The starting design is a helical minibinder of 74 residues, and the prediction finds no settled way for it to sit on its target, a putative pre-16S rRNA nuclease from Candidatus Woesebacteria. All structures and outcomes here are computed rather than measured, so real binding may differ.

Target sequence: MKILGVDYGRKKIGLALAEGPLAEPFLVVRGKSPEELKRKVAQIVEKEAIDKIVMGISEGEMAKETKIFGESLKRKLNIPLEFFDETLTSQDATHLSILAGVKRQKRKSFEDAYAASLMLQSYLERSQNV

Starting binder: QEEKERKRFLREAIKFYRKYARRAIERFAKKNPNKEVSEKEALEFIKKIFRQVKNLIEYFEKKSKSYEDLKKLV

Backbone model:
Amino acid sequence: MKILGVDYGRKKIGLALAEGPLAEPFLVVRGKSPEELKRKVAQIVEKEAIDKIVMGISEGEMAKETKIFGESLKRKLNIPLEFFDETLTSQDATHLSILAGVKRQKRKSFEDAYAASLMLQSYLERSQNV
Amino acid sequence: QEEKERKRFLREAIKFYRKYARRAIERFAKKNPNKEVSEKEALEFIKKIFRQVKNLIEYFEKKSKSYEDLKKLV
């Protein structure tokens, strides 16, 4: 079972892969519009033979955009797509931001695919730890 | 009982990966305080870290039954 973790953003999307118990950082996808991003993600889903998508969702206005994107992606693809609450993974994001005086832009460069992998890893632990 | 110990080992290995990745990023940032890092560079760095840790986990899974040995590599 091959799972794609998606960390949605307006200009770029962080991706992670899991084929077993470990979620790995995979790709960063860029686009000028939600439609372009959707097409690129759909191409990756097909190319990598993804069985399921897990989309990280948090709080605020970005959550609304994430749901819209996820539902649009679900309609385009004929595979399961699940939203996962990232509230428990916010500590990992905080650790990235505490990197000893590292500028926000530099931290942002490390966050995309890595954050997706942390989100997906948390999903795997929760769903396997029943 | 072996299945239970393997799950425990994997949970500890995942904790180790998270700490190791964080430390590696901190060392990179400290060594290069003013360098702008492109998304490609950052992605390649993170993937290299993940691969190194994954290889260590697989090695200990095959050669050792204990996560205590894994902790000694830090």

Each mutant is compared with the parent sequence, the best design up to that point. Substitutions are always in the binder.

## Mutant 1

What happens if we change Glu26 to Asp in helix 1 and Phe50 to Tyr in helix 2?

Result: The mutant ranks worse. Shortening an acid and adding a hydroxyl to a ring leave the binder without a reliable placement, so no contacts explain the drop.

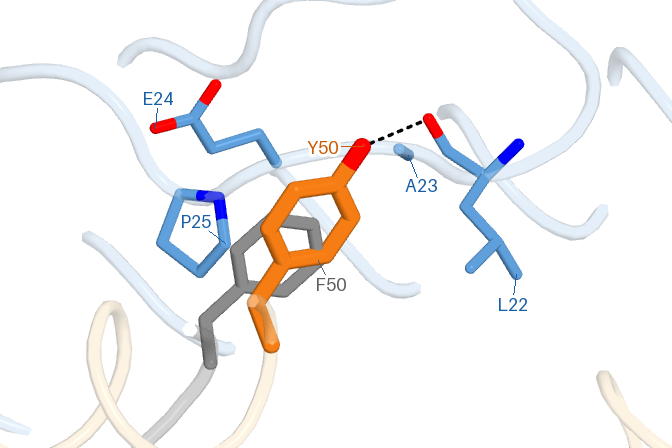
Phe50 to Tyr, with the old side chain gray, the new one orange, and target Leu22, Ala23, Glu24 and Pro25 blue. Each close-up shows one of several predicted models, with close polar atoms joined by dashes; the description keeps to bonds found in a majority of the models.

## Mutant 2

What if three aromatics change: Tyr17 to Met in helix 1, and Phe45 to Tyr and Phe50 to Leu in helix 2?

Result: Predicted affinity is lower. Two rings give way to flexible hydrophobic chains, and the binder's position stays uncertain.

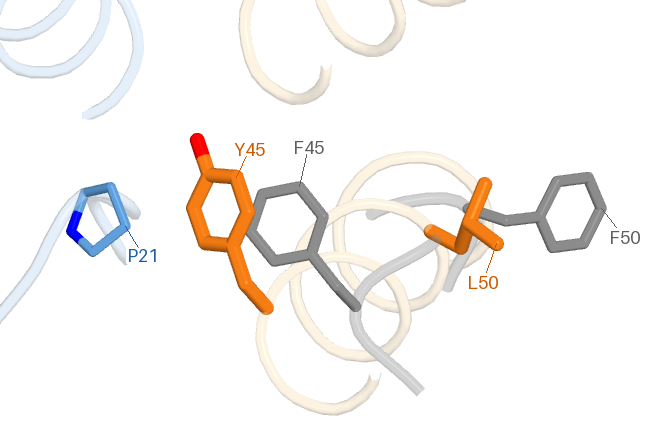
Phe45 to Tyr and Phe50 to Leu near target Pro21, with the old binder overlaid on the new pose.

## Mutant 3

How does Pro33 to Lys, in a loop, fare alongside Lys47 to Asn, Phe50 to Trp and Lys54 to Ala in helix 2?

Result: The set is predicted to impair binding. Helix 2 loses two positive charges and gains a larger ring, but there is still no dependable interface to interpret.

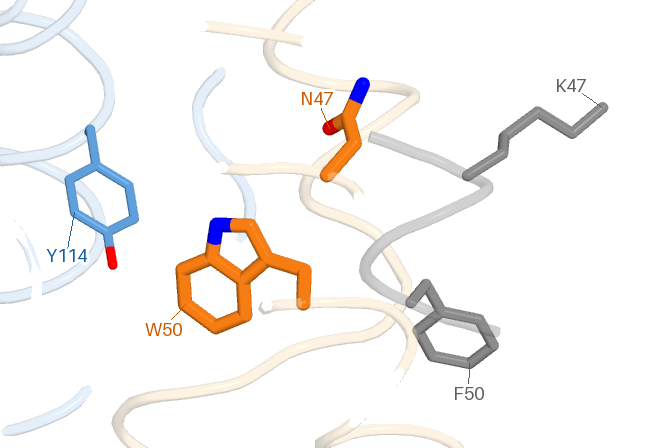
Phe50 to Trp and Lys47 to Asn near target Tyr114, with the old binder overlaid on the new pose.

## Mutant 4

What about Tyr17 to Ser with two charge reversals, Glu26 to Lys in helix 1 and Glu39 to Arg in helix 2?

Result: This ranks worse. The more positive binder finds no definite site either, and the cause remains open.

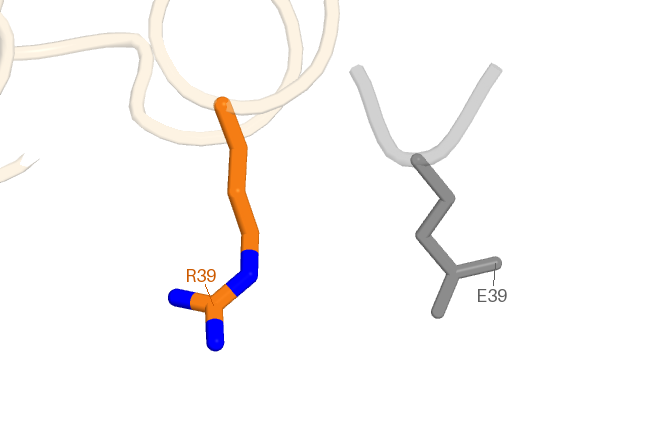
Glu39 to Arg, with the old binder overlaid on the new pose and no target residue close enough to draw.

## Mutant 5

Where do we land with Val37 to His in the loop, plus Glu39 to Tyr and Ile46 to Met in helix 2?

Result: Predicted affinity is lower, again without a trustworthy pose to explain it. The starting design remains the parent sequence.

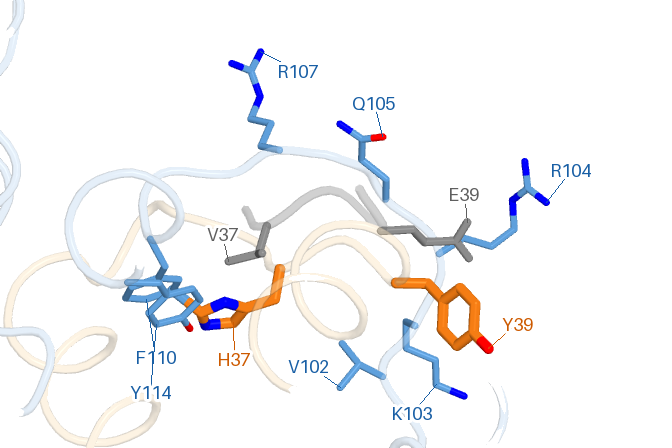
Glu39 to Tyr and Val37 to His with target residues including Arg104, Phe110 and Tyr114, the old binder overlaid on the new pose.

## Mutant 6

What follows from Ala29 to Leu in helix 1, with Ala42 to Gly and Ile46 to Leu in helix 2?

Result: The mutant ranks better and becomes the parent sequence. The binder now has a defined pose. Its Leu46 rests against target Pro25, Phe110 and Tyr114, its Leu29 meets target Val102, and its Gly42 grazes target Phe110. Leucine's branching may fit that patch of rings better than isoleucine's, though no single substitution can take the credit.

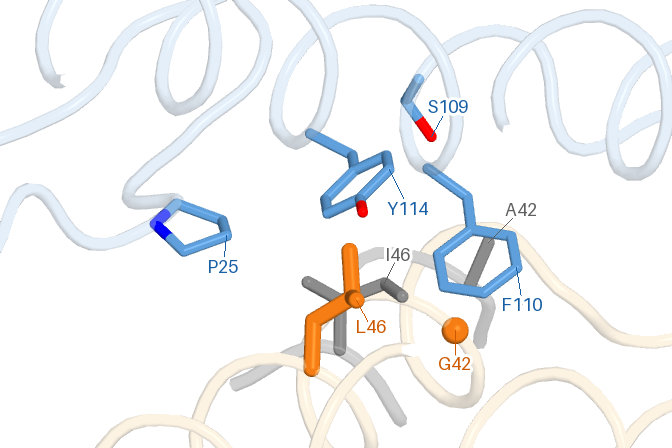
Ile46 to Leu and Ala42 to Gly with target Pro25, Ser109, Phe110 and Tyr114.

## Mutant 7

What do you expect from Arg22 to Ala in helix 1 and Pro33 to Lys in the loop?

Result: The pair is predicted to improve binding, and both are kept. Ala22 lies against target His95 just as arginine did, suggesting that a long, charged chain is unnecessary there. Binder position 33 stays peripheral, trading a faint contact with target Arg104 for one with target Lys106.

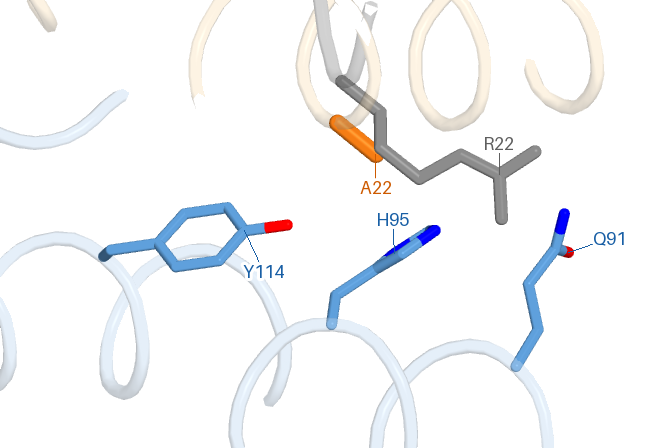
Arg22 to Ala with target Gln91, His95 and Tyr114.

## Mutant 8

Suppose we combine Ala21 to Asn in helix 1, Arg51 to Lys and Ile57 to Val in helix 2, and Tyr67 to Glu in helix 3?

Result: It ranks better, and all four carry forward. Only position 57 makes steady contact, with the smaller valine leaning on target Leu22 as isoleucine did. The contacts do not explain the gain.

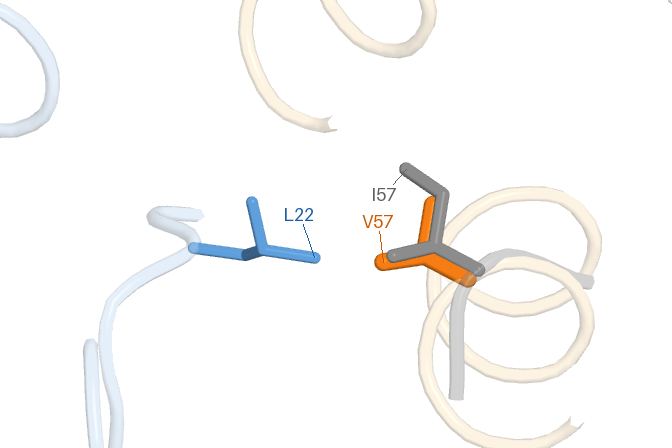
Ile57 to Val beside target Leu22.

## Mutant 9

What if one side chain grows, Ile25 to Phe in helix 1, while another shrinks, Val53 to Ala in helix 2?

Result: Predicted affinity is higher, giving a new parent sequence. Ile25 reached only target Tyr114, whereas Phe25 also covers target Phe110 and Glu111. Binder Val37 and Leu43 now close on Phe110 too, although binder Lys54 loses its salt bridge to target Glu24. Position 53 has no lasting contact either way, so broader packing around the target's aromatic rings is the likelier explanation, but the substitutions are not tested separately.

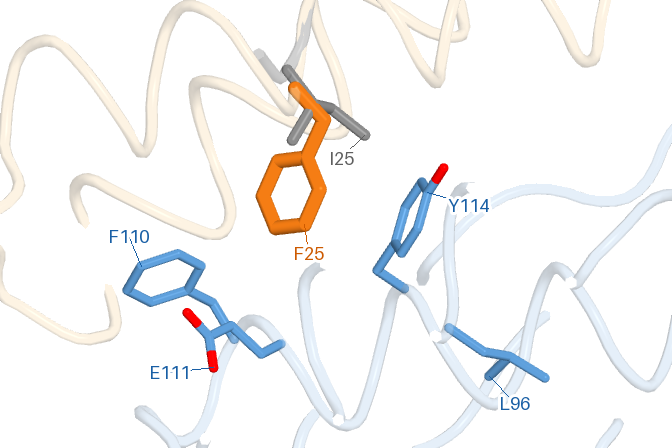
Ile25 to Phe with target Leu96, Phe110, Glu111 and Tyr114.

## Mutant 10

How does the binder take Lys7 to Leu and Arg18 to Asn in helix 1, Ser38 to Met in the loop, and Phe50 to Tyr?

Result: It ranks far worse and loses its defined pose. In the parent sequence, Arg18 forms salt bridges with target Asp92 and Glu125, hydrogen-bonds to target Ser122 and lies along target Gln121. Asparagine is neutral and probably too short to replace it. Binder Phe50 sits among target Glu24, Pro25, Tyr114 and Ser117, where an added hydroxyl may not fit. Lys7's packing against target Val130 and Ser38's light touch on target Phe110 also go, so the blame cannot be divided.

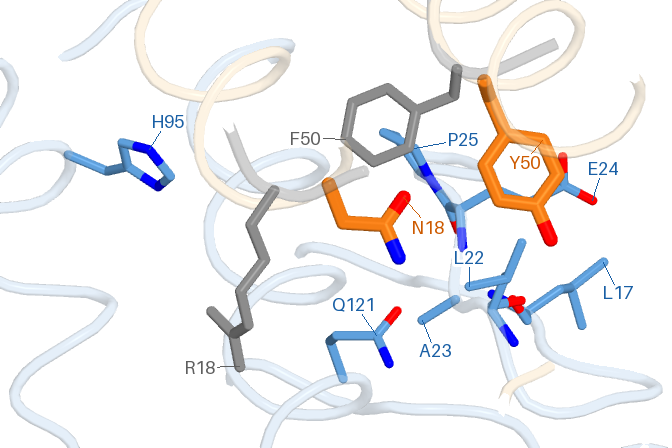
Arg18 to Asn and Phe50 to Tyr, overlaid on the parent's pose, with target residues including Glu24, Pro25, His95 and Gln121.

## Mutant 11

What about Phe60 to Tyr and Lys63 to Gly late in helix 2, with Ser64 to Lys in the following loop?

Result: The ranking is about the same, and the parent sequence stays. None of these positions holds a contact with the target before or after. Binder Leu29 picks up target Ala100, with no evident benefit.

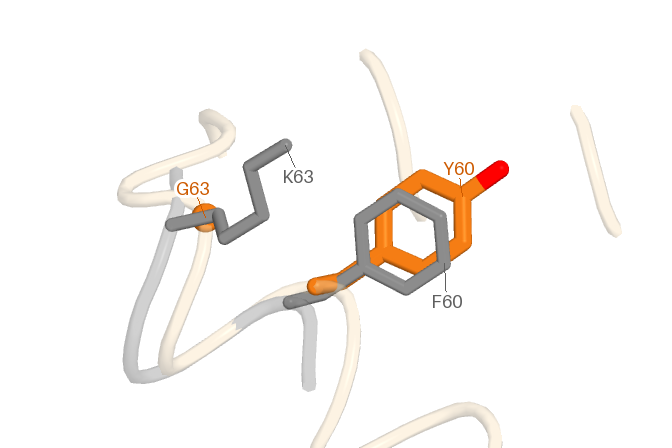
Phe60 to Tyr and Lys63 to Gly, with no target residue near enough to draw.

## Mutant 12

What comes of Tyr17 to Phe and Arg18 to Met in helix 1, Lys35 to Glu in the loop, and Lys54 to Leu in helix 2?

Result: Predicted affinity is far lower, and the placement becomes uncertain. Tyr17 lies against target Leu22 and Ala23 and hydrogen-bonds to the latter's backbone, presumably through the hydroxyl that phenylalanine lacks. Methionine keeps much of Arg18's length but cannot form its salt bridges. Either loss could matter, as could replacing Lys54, which rests on target Leu22, or Lys35, which skims target Lys108.

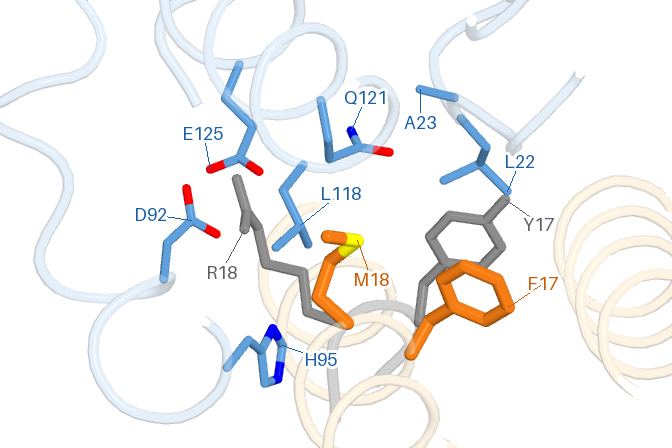
Arg18 to Met and Tyr17 to Phe, overlaid on the parent's pose, with target residues including Leu22, Ala23, Asp92 and Glu125.

## Mutant 13

How does Arg18 to Thr fare when paired with Glu39 to Met?

Result: The pair is predicted to impair binding severely, and no reliable pose remains. Short, neutral threonine cannot bridge the target's acids, and methionine is poorly suited to Glu39's hydrogen bond with target Ser109. All three mutants lacking Arg18 fall sharply, which points to its importance, although it never changes alone.

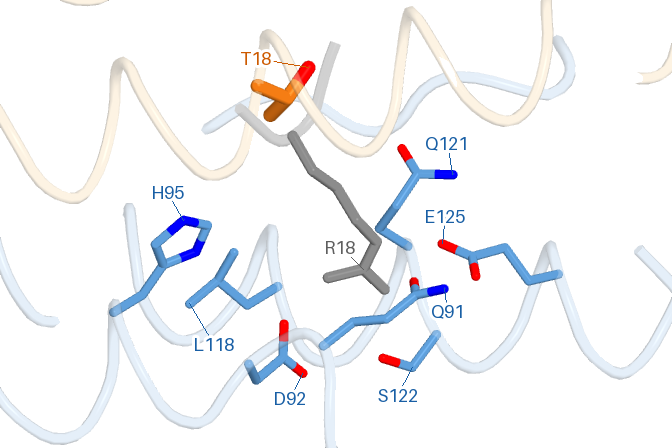
Arg18 to Thr, overlaid on the parent's pose, with target residues including Asp92, Gln121, Ser122 and Glu125.

## Mutant 14

What if we resize two hydrophobic residues, Leu29 to Val in helix 1 and Leu46 to Phe in helix 2?

Result: The mutant ranks worse. Phe46 keeps target Phe110 but loses target Pro25 and Tyr114. Binder Phe25 and Leu43 both come off Phe110, with Leu43 shifting to target Phe26, so the rigid ring may be crowding the cluster. Meanwhile, Leu29 brushed target Ile98, Phe110 and Glu111, and valine brushes only the last.

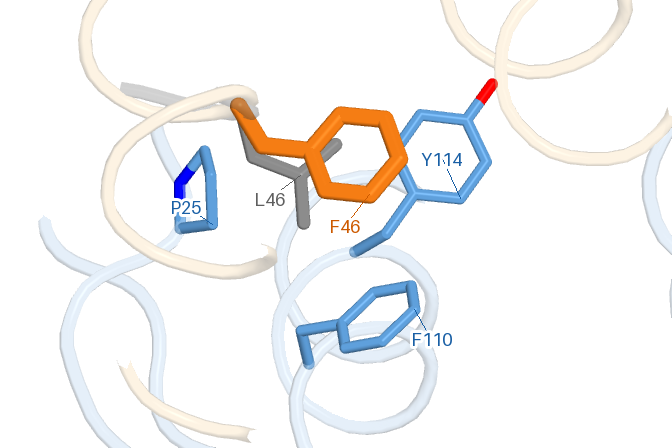
Leu46 to Phe with target Pro25, Phe110 and Tyr114.

## Mutant 15

Where the loop enters helix 2, what do Ser38 to Tyr and Glu39 to Lys do?

Result: Predicted affinity is much lower, and the binder no longer has a clear seat. Glu39 hydrogen-bonds to target Ser109, which follows a stretch rich in lysine and arginine, so a positive charge may be repelled. Tyrosine could also be too bulky where Ser38 only grazed target Phe110.

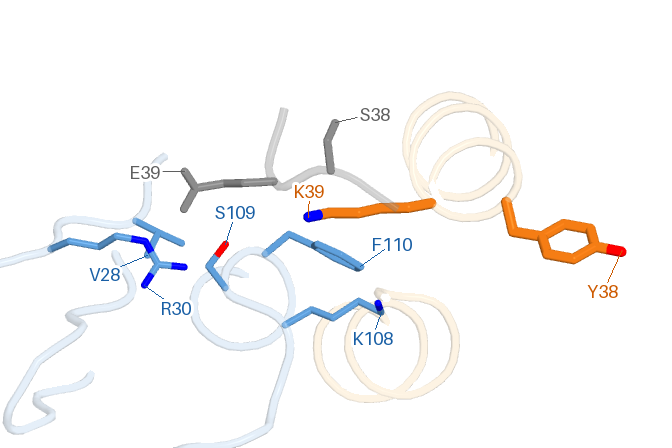
Glu39 to Lys and Ser38 to Tyr, overlaid on the parent's pose, with target Val28, Arg30, Lys108, Ser109 and Phe110.

## Mutant 16

What is the effect of Asn34 to Asp in the loop and Glu44 to Asp in helix 2?

Result: Predicted affinity is essentially unchanged, and neither is kept. Both positions lack steady target contacts, old or new, though binder Leu29 settles more firmly against target Phe110.

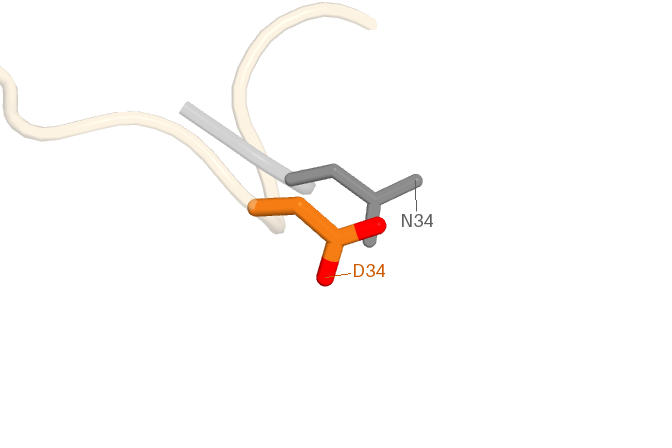
Asn34 to Asp, with no target residue close enough to show.

## What the target favors

The best design is mutant 9, which also carries the substitutions of mutants 6, 7 and 8. It ranks far better than the start and has a confidently predicted interface.

Final binder: QEEKERKRFLREAIKFYRKYNARAFERFLKKNKNKEVSEKEGLEFLKKIFKQAKNLVEYFEKKSKSEEDLKKLV

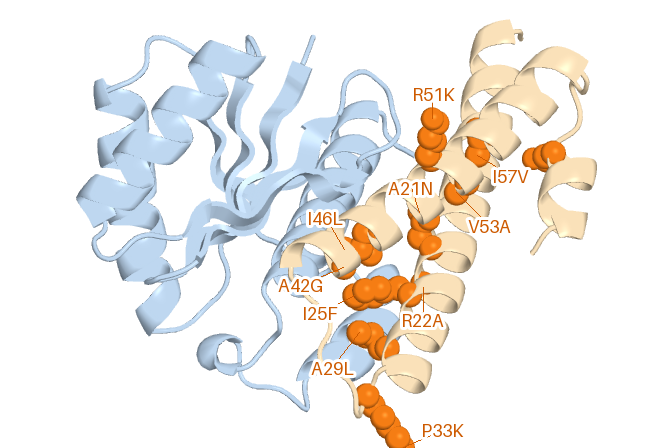
The final complex, with the target pale blue, the binder pale orange, and side chains that differ from the start as orange spheres.

The predictions favor a hydrophobic cluster around target Phe110 and Tyr114, with an aromatic ring at binder position 25 and leucine at 46, supported by binder Phe28, Val37, Leu43 and Phe50. Small side chains suffice at binder position 22, against target His95, and at 57, against target Leu22. Binder Lys7, Leu10 and Ile14 extend the packing along the target's C-terminal end.

They also favor specific polar partners: arginine at binder position 18 for target Asp92 and Glu125, tyrosine at 17 for the backbone of target Ala23, and glutamate at 39 for target Ser109. Binder Lys47 adds a hydrogen bond to the backbone of target Phe26.

Since substitutions always come in groups, the warnings are inferences. The predictions favor avoiding a neutral residue at binder position 18, a ring at 46, and the replacement of binder Tyr17, Glu39 or Phe50.